Antibody replacements against a bacterial BON domain

The target is a BON domain-containing protein from Bacteria: MDQSNDPADVEMTRKIRDAITSSEGLSVNARNVKVITQGGSVVLRGPVESEQEKQTIESIARNAAGGGRVDNQLEVAPGT

The starting antibody Fv, with heavy (HC) and light (LC) chains each numbered sequentially: VH: DVQLQESGPSLVKPSQTLSLTCSVTGDSIDNDPWSWIRKFPGNRLEYMGYVFPGGVKFYNPSLKSRISITRDTSKNQYYLDLNSVTTEDTATYYCANGGLVYWGQGTLVTVSA VL: DIVLTQSPATLSVTPGNSVSLSCRASQSVYSFLHWYQQKSHESPRLLIKYASKLESGIPSRFRGRGRGTRFRLSINSVETEDFGMYFCQQDMKPPMTFGGGTKLEIK

Folding the sequences together gives this model.
């Protein structure tokens, strides 16, 4: 899913980004996850440090999106 | 059918820690983020912060060094601790879900010597 | 923080007449502006979400409009149960903030 140019989707992406970057206790990777919105649907991509962090980012996005559809494609990628 | 109920002391002395409990019924606290809001005399509302499933938190920067929000999923409760209170912390304290749709009834906390 | 300025502070109205309440944001909140009613000894009640979407169970005499930095709540043909405090609230950018409120009272 590609980022939509629809103003409502762009505004939602910005809202979700602000919510993520304002939250405490998130790793650098989690703060930098990719957020993609189209037609009110949200996709999350990128590495996170744990399953807990993966679920937390989804919760932040879902809350910011007002309970809308969130496809959590985040990957737990602990250091090797 | 989600219900929230605040509990805790109604009087706290300056310099002490204000501690409140929110008891949630009708849903698990693992299903939503949970918030604290306060209303000062004169009708000013202040959003204090929230806690997410998994324990990640947001605190209003104005309170950051003094506030702690924690939760206990086994009791389906979450908590507010506000350190080093002054009379300016006198307010009605509300718990609410993250979307601010479900609110507790509010509890007045007075900070007075 | 995004500051929300509500005006007027107090609005006196005879039941049956219509009123409009204003909320101005210090920076754009797009449509992420919500309206609450709070009556004496009650918790806040969500009326309108996303500037214009009426919450389930709220009478259609309530209408919200606006986008960006300027928002209005209208009450067409005010009823006696409508008197109380009205707050706007933004959740575009943390921390969430509230306006100072408008008191709607009987004239």
């Amino acid at each position: 899913m590609d980022q939509s140019n629809d103003p409502a989707d762009v505004e939602m992406t910005r809202k979700i980004r602000d919510a993520i970057t304002s939250s405490e206790g998130l790793s650098v990777n989690a703060r930098n996850v990719k957020v993609i919105t189209q037609g009110g649907s949200v996709v999350l991509r990128g590495p996170v440090e744990s399953e807990q962090e993966k679920q937390t980012i989804e919760s932040i996005a879902r809350n910011a999106a007002g309970g809308g559809r969130v496809d959590n494609q985040l990957e737990v990628a602990p250091g090797t | 059918d989600v219900q929230l109920q605040e509990s805790g002391p109604s009087l706290v002395k300056p310099s002490q820690t204000l501690s409140l409990t929110c008891s949630v019924t009708g849903d698990s606290i693992d299903n939503d983020p949970w918030s604290w809001i306060r209303k000062f005399p004169g009708n000013r509302l202040e959003y204090m912060g929230y806690v997410f499933p998994g324990g990640v938190k947001f605190y209003n920067p104005s309170l950051k060094s003094r506030i702690s929000i924690t939760r206990d999923t086994s009791k389906n409760q979450y908590y507010l601790d506000l350190n080093s209170v002054t009379t300016e912390d006198t307010a009605t304290y509300y718990c609410a879900n993250g979307g601010l749709v479900y609110w507790g009834q509010g509890t007045l906390v007075t900070v007075s010597a | 923080d995004i500051v929300l300025t509500q005006s007027p502070a107090t609005l006196s109205v005879t039941p049956g007449n219509s009123v409009s309440l204003s909320c101005r944001a210090s920076q754009s909140v797009y449509s992420f502006l919500h309206w609450y009613q709070q009556k004496s000894h009650e918790s806040p009640r969500l009326l309108i979400k996303y500037a214009s979407k009426l919450e389930s169970g709220i009478p259609s005499r309530f209408r919200g409009r606006g986008r960006g930095t300027r928002f209005r709540l209208s009450i067409n043909s005010v009823e006696t149960e409508d008197f109380g405090m009205y707050f706007c609230q933004q959740d575009m950018k943390p921390p969430m903030t509230f306006g100072g409120g408008t008191k709607l009272e009987i004239k």

All structures and changes in binding described here come from computation, not measurement.

Problem 1. HC Gly98 in CDR-H3 grazes target Asn63, and LC Met92 in CDR-L3 rests against target Arg14 and Lys15. What does HC p.Gly98Asn / LC p.Met92His do?

Solution. It is predicted to be very damaging, and the starting design remains the incumbent, the best so far. No reliable binding pose emerges, so neither replacement can be singled out.

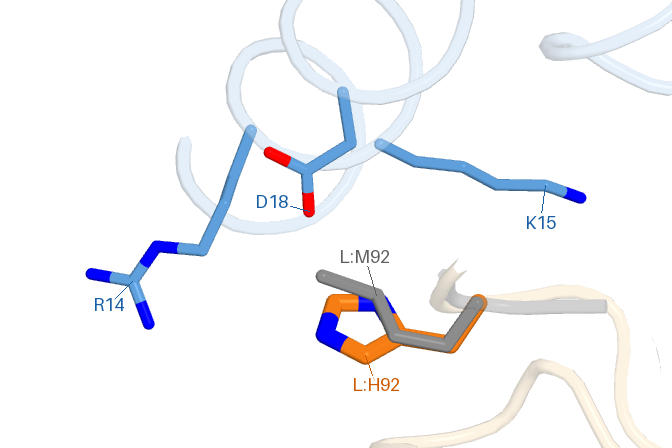
LC p.Met92His beside target Arg14, Lys15 and Asp18, with the old side chain gray, the new one orange and target residues blue. The close-ups each come from a single predicted structure, whose polar contacts are dashed; the text follows the consensus of the predictions, so the two can differ.

Problem 2. HC Phe52 in CDR-H2 lies against target Ser59, Ile60 and Asn63, and LC Phe32 in CDR-L1 against target Glu11, Met12 and Lys15. How does HC p.Phe52Gln / LC p.Phe32Glu fare?

Solution. It underperforms badly in silico, with no dependable pose. Polar side chains probably cover these helical patches poorly.

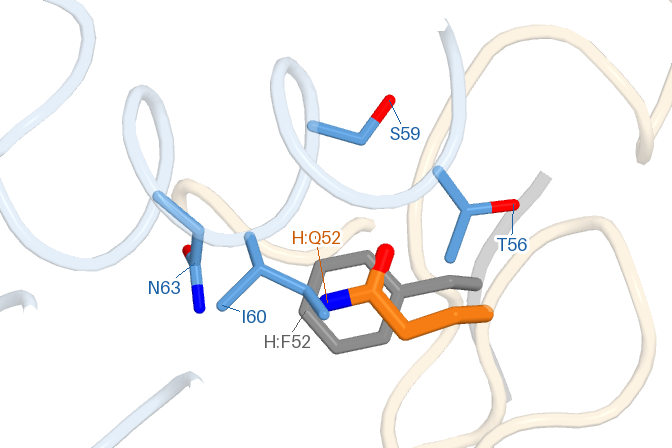
HC p.Phe52Gln with target Thr56, Ser59, Ile60 and Asn63.

Problem 3. LC Glu55 in CDR-L2 has no steady target contact. What follows from HC p.Phe52Val / LC p.Glu55Ala?

Solution. The pair is expected to hurt, and its placement is uncertain. In these surroundings, valine may leave the ring's space unfilled.

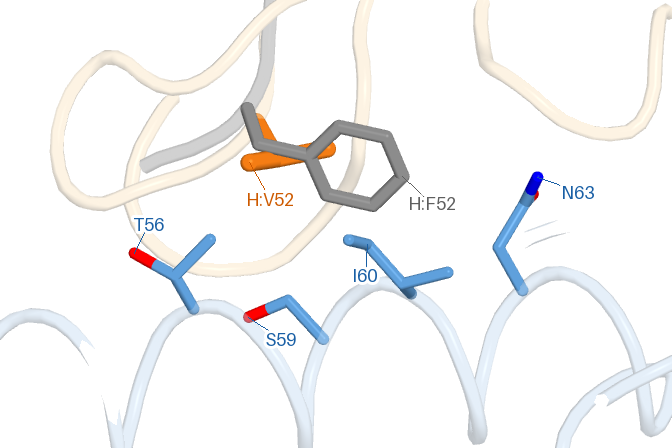
HC p.Phe52Val with target Thr56, Ser59, Ile60 and Asn63.

Problem 4. The backbone of HC Gly54 in CDR-H2 hydrogen-bonds to target Gln52. What about HC p.Phe52Tyr / HC p.Gly54Glu?

Solution. Severe damage is predicted, and no convincing pose forms. The added hydroxyl may fit poorly, or the glutamate may repel target Glu53.

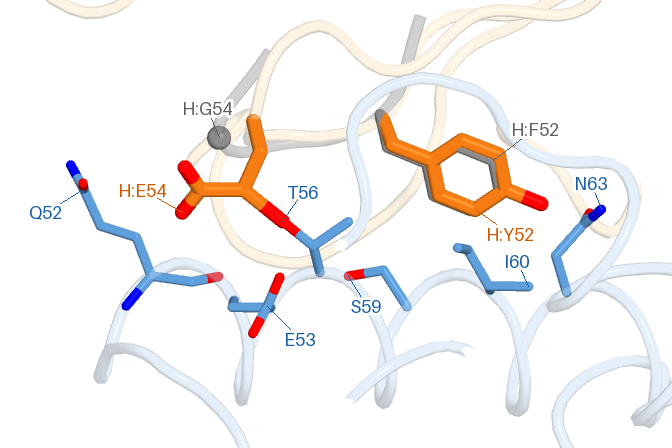
HC p.Phe52Tyr / HC p.Gly54Glu with target Gln52, Glu53, Thr56 and Ile60.

Problem 5. HC Phe58 in CDR-H2 touches target Ser22, while LC Tyr30 in CDR-L1 contacts target Glu11 and hydrogen-bonds to Arg14. What is the effect of HC p.Phe58Val / LC p.Tyr30Thr?

Solution. It is predicted to be tolerated, without displacing the incumbent. HC Val58 meets target Ser23, and LC Thr30 keeps target Glu11 but loses the hydrogen bond. Neither ring appears essential.

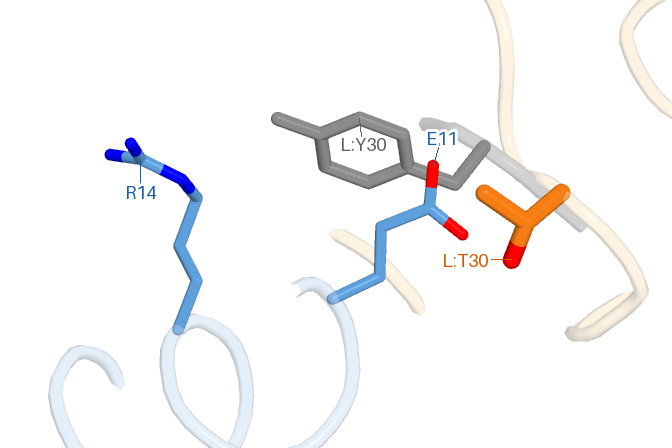
LC p.Tyr30Thr with target Glu11 and Arg14.

Problem 6. HC Pro33 in CDR-H1 sits against target Asn63, and HC Gly54 bonds to target Gln52. How does HC p.Pro33Phe / HC p.Gly54Leu compare?

Solution. The two designs are about level in silico, so the incumbent stays. Both new side chains lean on the same target residues, and HC Tyr50 gains a hydrogen bond to target Ser23, perhaps offsetting the lost backbone bond.

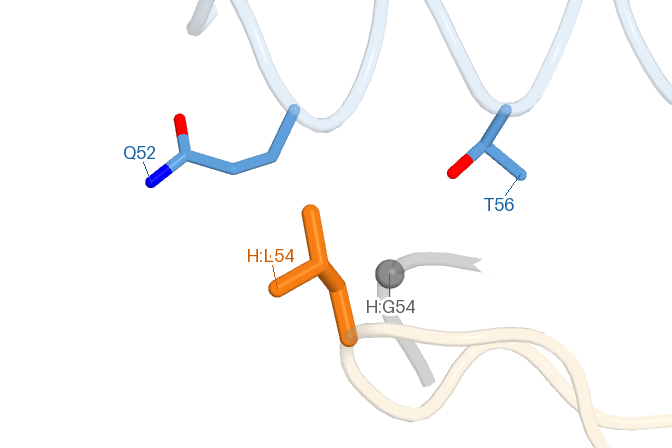
HC p.Gly54Leu with target Gln52 and Thr56.

Problem 7. With HC Gly54 at target Gln52 and LC Phe32 across target Glu11, Met12 and Lys15, what does HC p.Gly54Ser / LC p.Phe32Val bring?

Solution. It is expected to hurt greatly and yields no trustworthy pose. Since HC position 54 has accepted leucine, losing the LC ring is the likelier cause.

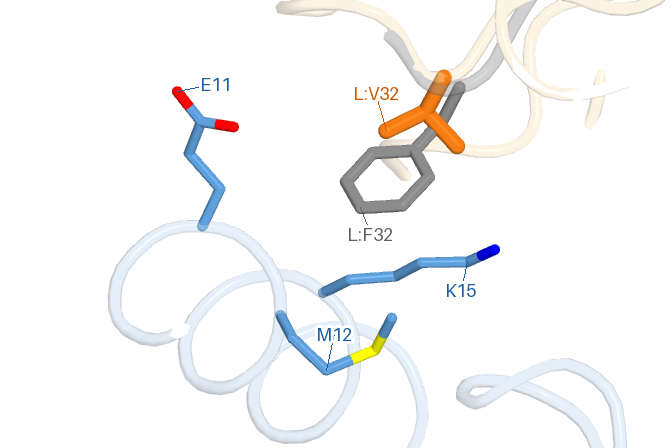
LC p.Phe32Val, laid onto the incumbent's pose, with target Glu11, Met12 and Lys15.

Problem 8. HC Val56 in CDR-H2 nestles against target Leu26 and Thr56, and LC Lys93 in CDR-L3 skims target Asp18. How does HC p.Val56Asp / LC p.Lys93Tyr fare?

Solution. This is predicted to be highly damaging, with the pose unresolved. A carboxylate beside target Leu26 would plausibly pay heavily for shedding water.

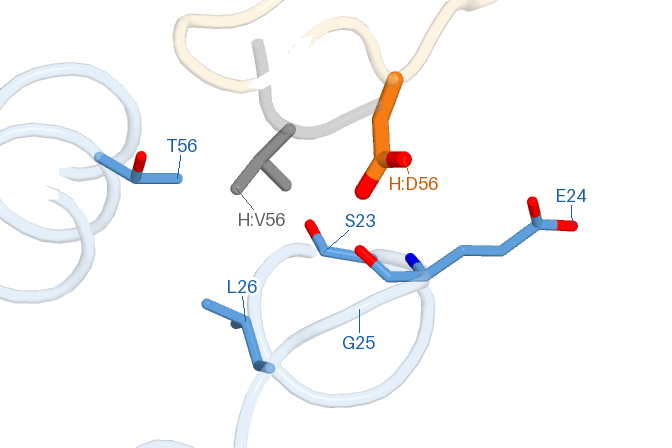
HC p.Val56Asp with target Glu24, Gly25, Leu26 and Thr56.

Problem 9. HC Gly99 in CDR-H3 brushes target Asn63, and LC Phe32 covers target Glu11, Met12 and Lys15. What comes of HC p.Gly99Asn / LC p.Phe32Leu?

Solution. The variant underperforms in silico and cannot be placed reliably. Each loss of LC Phe32 has accompanied a setback, suggesting that its flat ring matters, though it never changes alone.

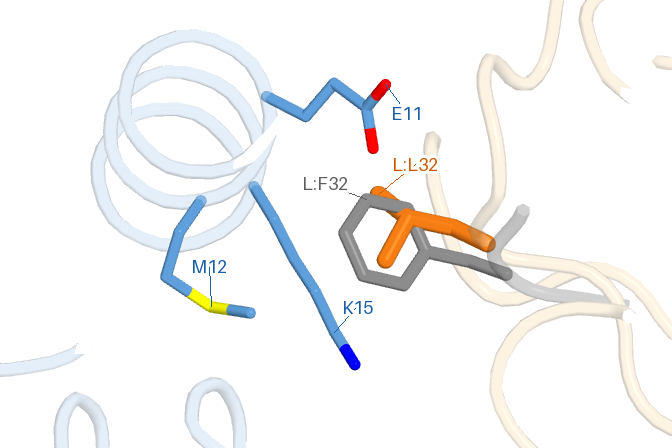
LC p.Phe32Leu with target Glu11, Met12 and Lys15.

Problem 10. HC Phe52 and HC Gly98 both reach target Asn63, the glycine only just. What does HC p.Phe52Tyr / HC p.Gly98Tyr do?

Solution. It is expected to hurt. No settled pose explains why, although the added bulk may cause crowding.

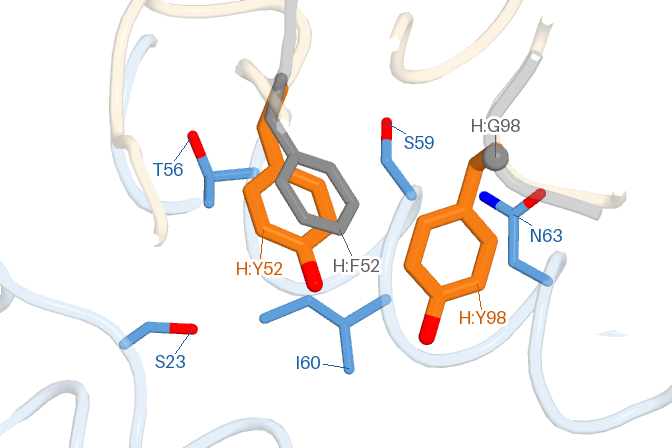
HC p.Phe52Tyr / HC p.Gly98Tyr with target Ser23, Thr56, Ile60 and Asn63.

Problem 11. HC Lys57 in CDR-H2 shares a backbone hydrogen bond with target loop residue Glu24, and HC Gly99 hardly reaches target Asn63. What about HC p.Lys57Arg / HC p.Gly99Ser?

Solution. The pair is predicted to be advantageous and becomes the incumbent. HC Arg57 keeps the backbone bond, and HC Ser99 adds a backbone hydrogen bond to target Asn63. That may explain the gain, but arginine also suits the acidic loop.

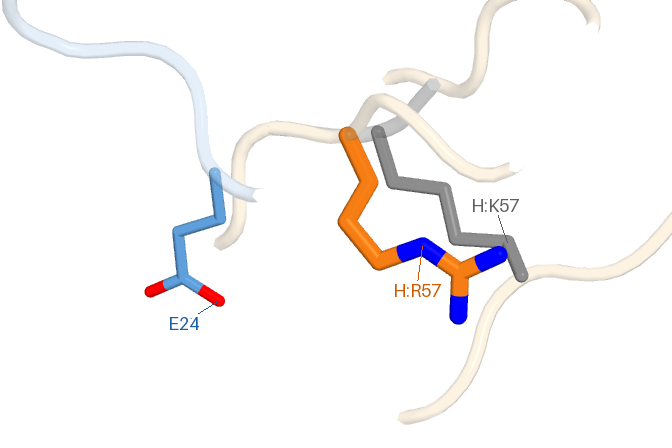
HC p.Lys57Arg with target Glu24.

Problem 12. HC Pro33 contacts target Asn63, and LC Met92 lies along target Arg14 and Lys15. How does HC p.Pro33Met / LC p.Met92Asp compare?

Solution. It outperforms the incumbent in silico, and both replacements are kept. LC Asp92 forms a salt bridge with target Arg14, while HC Met33 retains target Asn63. CDR-H2 shifts its contacts toward target Gln52, and HC Pro53 loses its backbone bond to target Thr56. Charge pairing is a plausible source of the gain.

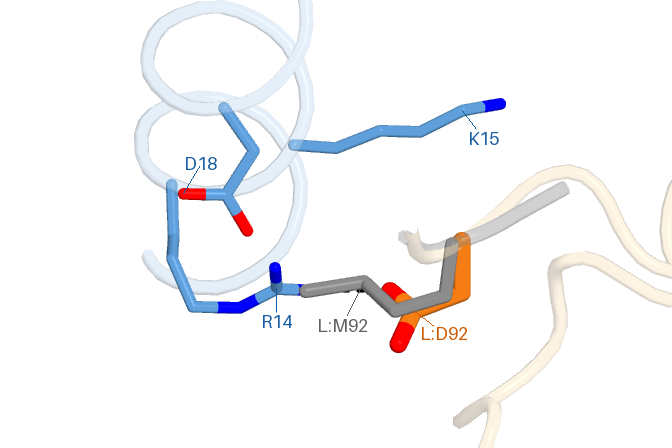
LC p.Met92Asp with target Arg14, Lys15 and Asp18.

Problem 13. HC Asn31 in CDR-H1 grazes target Ser59, and HC Pro53 in CDR-H2 now rests on target Gln52. What follows from HC p.Asn31Ser / HC p.Pro53Leu?

Solution. It is expected to hurt considerably. HC Ser31 has no lasting contact, HC Leu53 keeps target Gln52, and HC Phe52 loses target Ile60. The leucine may be nudging the neighboring ring out of place.

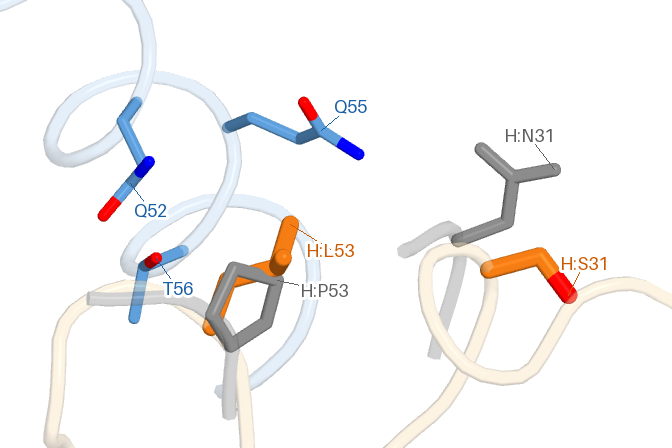
HC p.Asn31Ser / HC p.Pro53Leu with target Gln52, Gln55 and Thr56.

Problem 14. HC Pro53 touches target Gln52, whereas LC Glu55 stays clear of the target. What does HC p.Pro53Leu / LC p.Glu55Ala do?

Solution. It underperforms sharply in silico. HC Phe52 again loses target Ile60, and HC Gly54 drops its bond to target Gln52. LC Ala55 makes no steady contact, so suspicion falls on leucine in this setting.

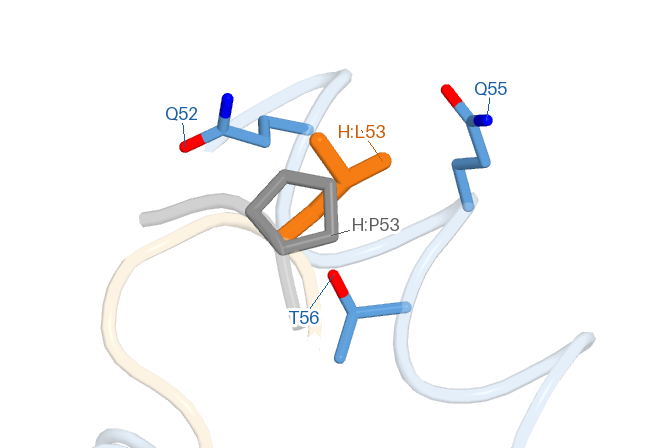
HC p.Pro53Leu with target Gln52, Gln55 and Thr56.

Problem 15. HC Phe52 now lies against target Thr56, Ser59 and Ile60, with HC Pro53 on target Gln52. How does HC p.Phe52Val / HC p.Pro53Leu fare?

Solution. The combination is expected to help and takes over as incumbent. HC Val52 touches target Thr56, and HC Leu53 spans target Gln52 and Gln55 with a backbone hydrogen bond to Thr56. HC Met33 reaches target Ser59, though HC Gly54 loses its bond. Each replacement has accompanied setbacks with other partners, which suggests coupling: the smaller valine lets the leucine settle.

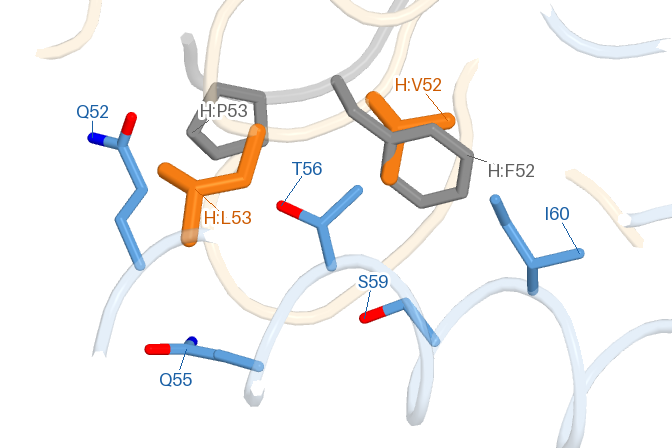
HC p.Phe52Val / HC p.Pro53Leu with target Gln52, Gln55, Thr56, Ser59 and Ile60.

Problem 16. HC Leu53 covers target Gln52 and Gln55, and HC Arg57 now lies against target Glu24 and forms a salt bridge with it. What about HC p.Leu53Ala / HC p.Arg57Thr?

Solution. It is predicted to be damaging. Both positions keep their backbone bonds but lose their side-chain contacts, and HC Met33, Val52 and Val56 also lose packing. Backbone bonds alone apparently do not compensate.

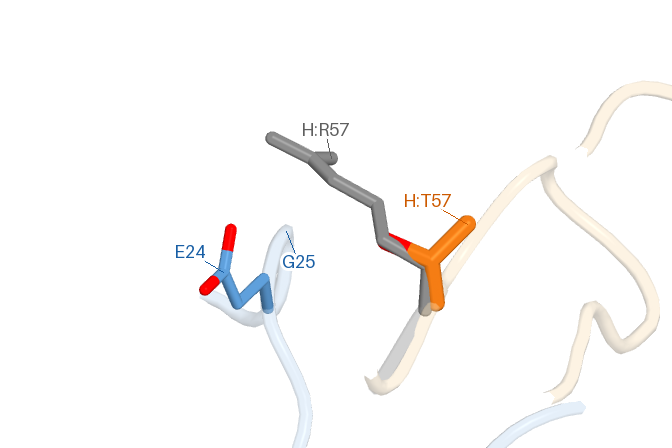
HC p.Arg57Thr with target Glu24 and Gly25.

Problem 17. HC Leu53 contacts target Gln52, Gln55 and Thr56, while HC Gly54 only skims target Gln52 and Thr56. What does HC p.Leu53Pro / HC p.Gly54Leu bring?

Solution. It underperforms by a wide margin in silico. HC Pro53 keeps only the bond to target Thr56, HC Leu54 meets target Gln52 and Glu53, and LC Asp92 loses a backbone bond to target Arg14. Leucine at 54 was tolerated earlier, so proline beside HC Val52 is the likelier problem, consistent with trial 3.

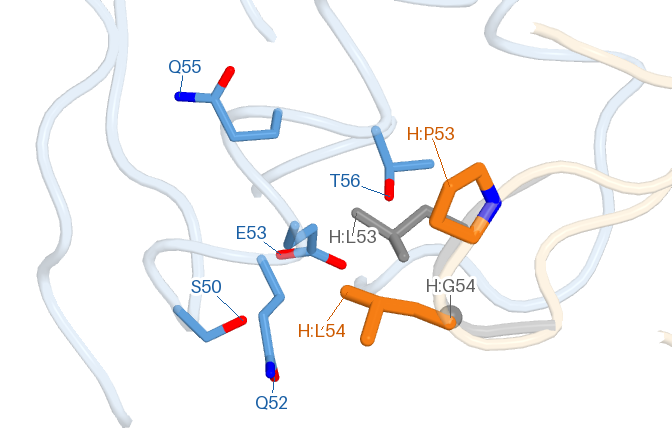
HC p.Leu53Pro / HC p.Gly54Leu with target Gln52, Glu53, Gln55 and Thr56.

The best design comes from trial 15 and far outperforms the start in silico, with a confidently modelled interface. It carries HC p.Pro33Met / HC p.Phe52Val / HC p.Pro53Leu / HC p.Lys57Arg / HC p.Gly99Ser / LC p.Met92Asp.

Its sequence is: VH: DVQLQESGPSLVKPSQTLSLTCSVTGDSIDNDMWSWIRKFPGNRLEYMGYVVLGGVRFYNPSLKSRISITRDTSKNQYYLDLNSVTTEDTATYYCANGSLVYWGQGTLVTVSA VL: DIVLTQSPATLSVTPGNSVSLSCRASQSVYSFLHWYQQKSHESPRLLIKYASKLESGIPSRFRGRGRGTRFRLSINSVETEDFGMYFCQQDDKPPMTFGGGTKLEIK

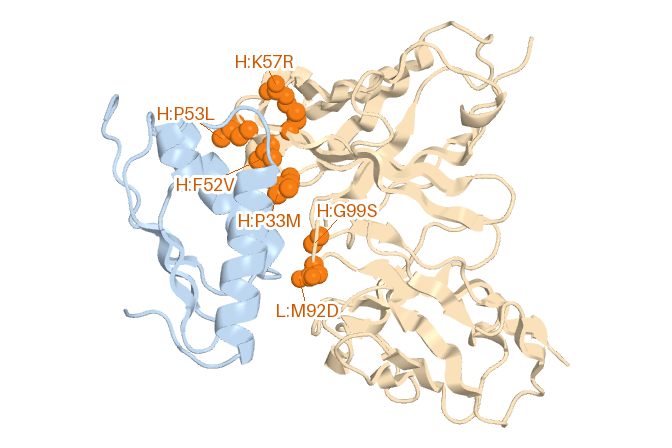
The final complex, with the target pale blue, the binder pale orange and side chains that differ from the start as orange spheres.

Along the target helix from Gln52 to Asn63, the predictions favor nonpolar side chains that fit together: HC Met33, and a small HC Val52 paired with HC Leu53. HC Ser99 adds a backbone bond to target Asn63. At the target loop, they favor nonpolar HC Val56 against Leu26 and positive charge near Glu24, supplied by HC Arg57 and framework Lys64.

On the other target helix, they favor aromatic LC Phe32 and complementary charges: LC Arg67 with target Glu11, LC Asp91 with target Lys15, and LC Asp92 with target Arg14. HC position 58 and LC position 30 appear more forgiving.

Although every trial changes two residues, the predictions argue against removing the LC Phe32 ring, putting acid at HC position 56, enlarging HC Gly98, or adopting only half of the HC Val52 and Leu53 pair.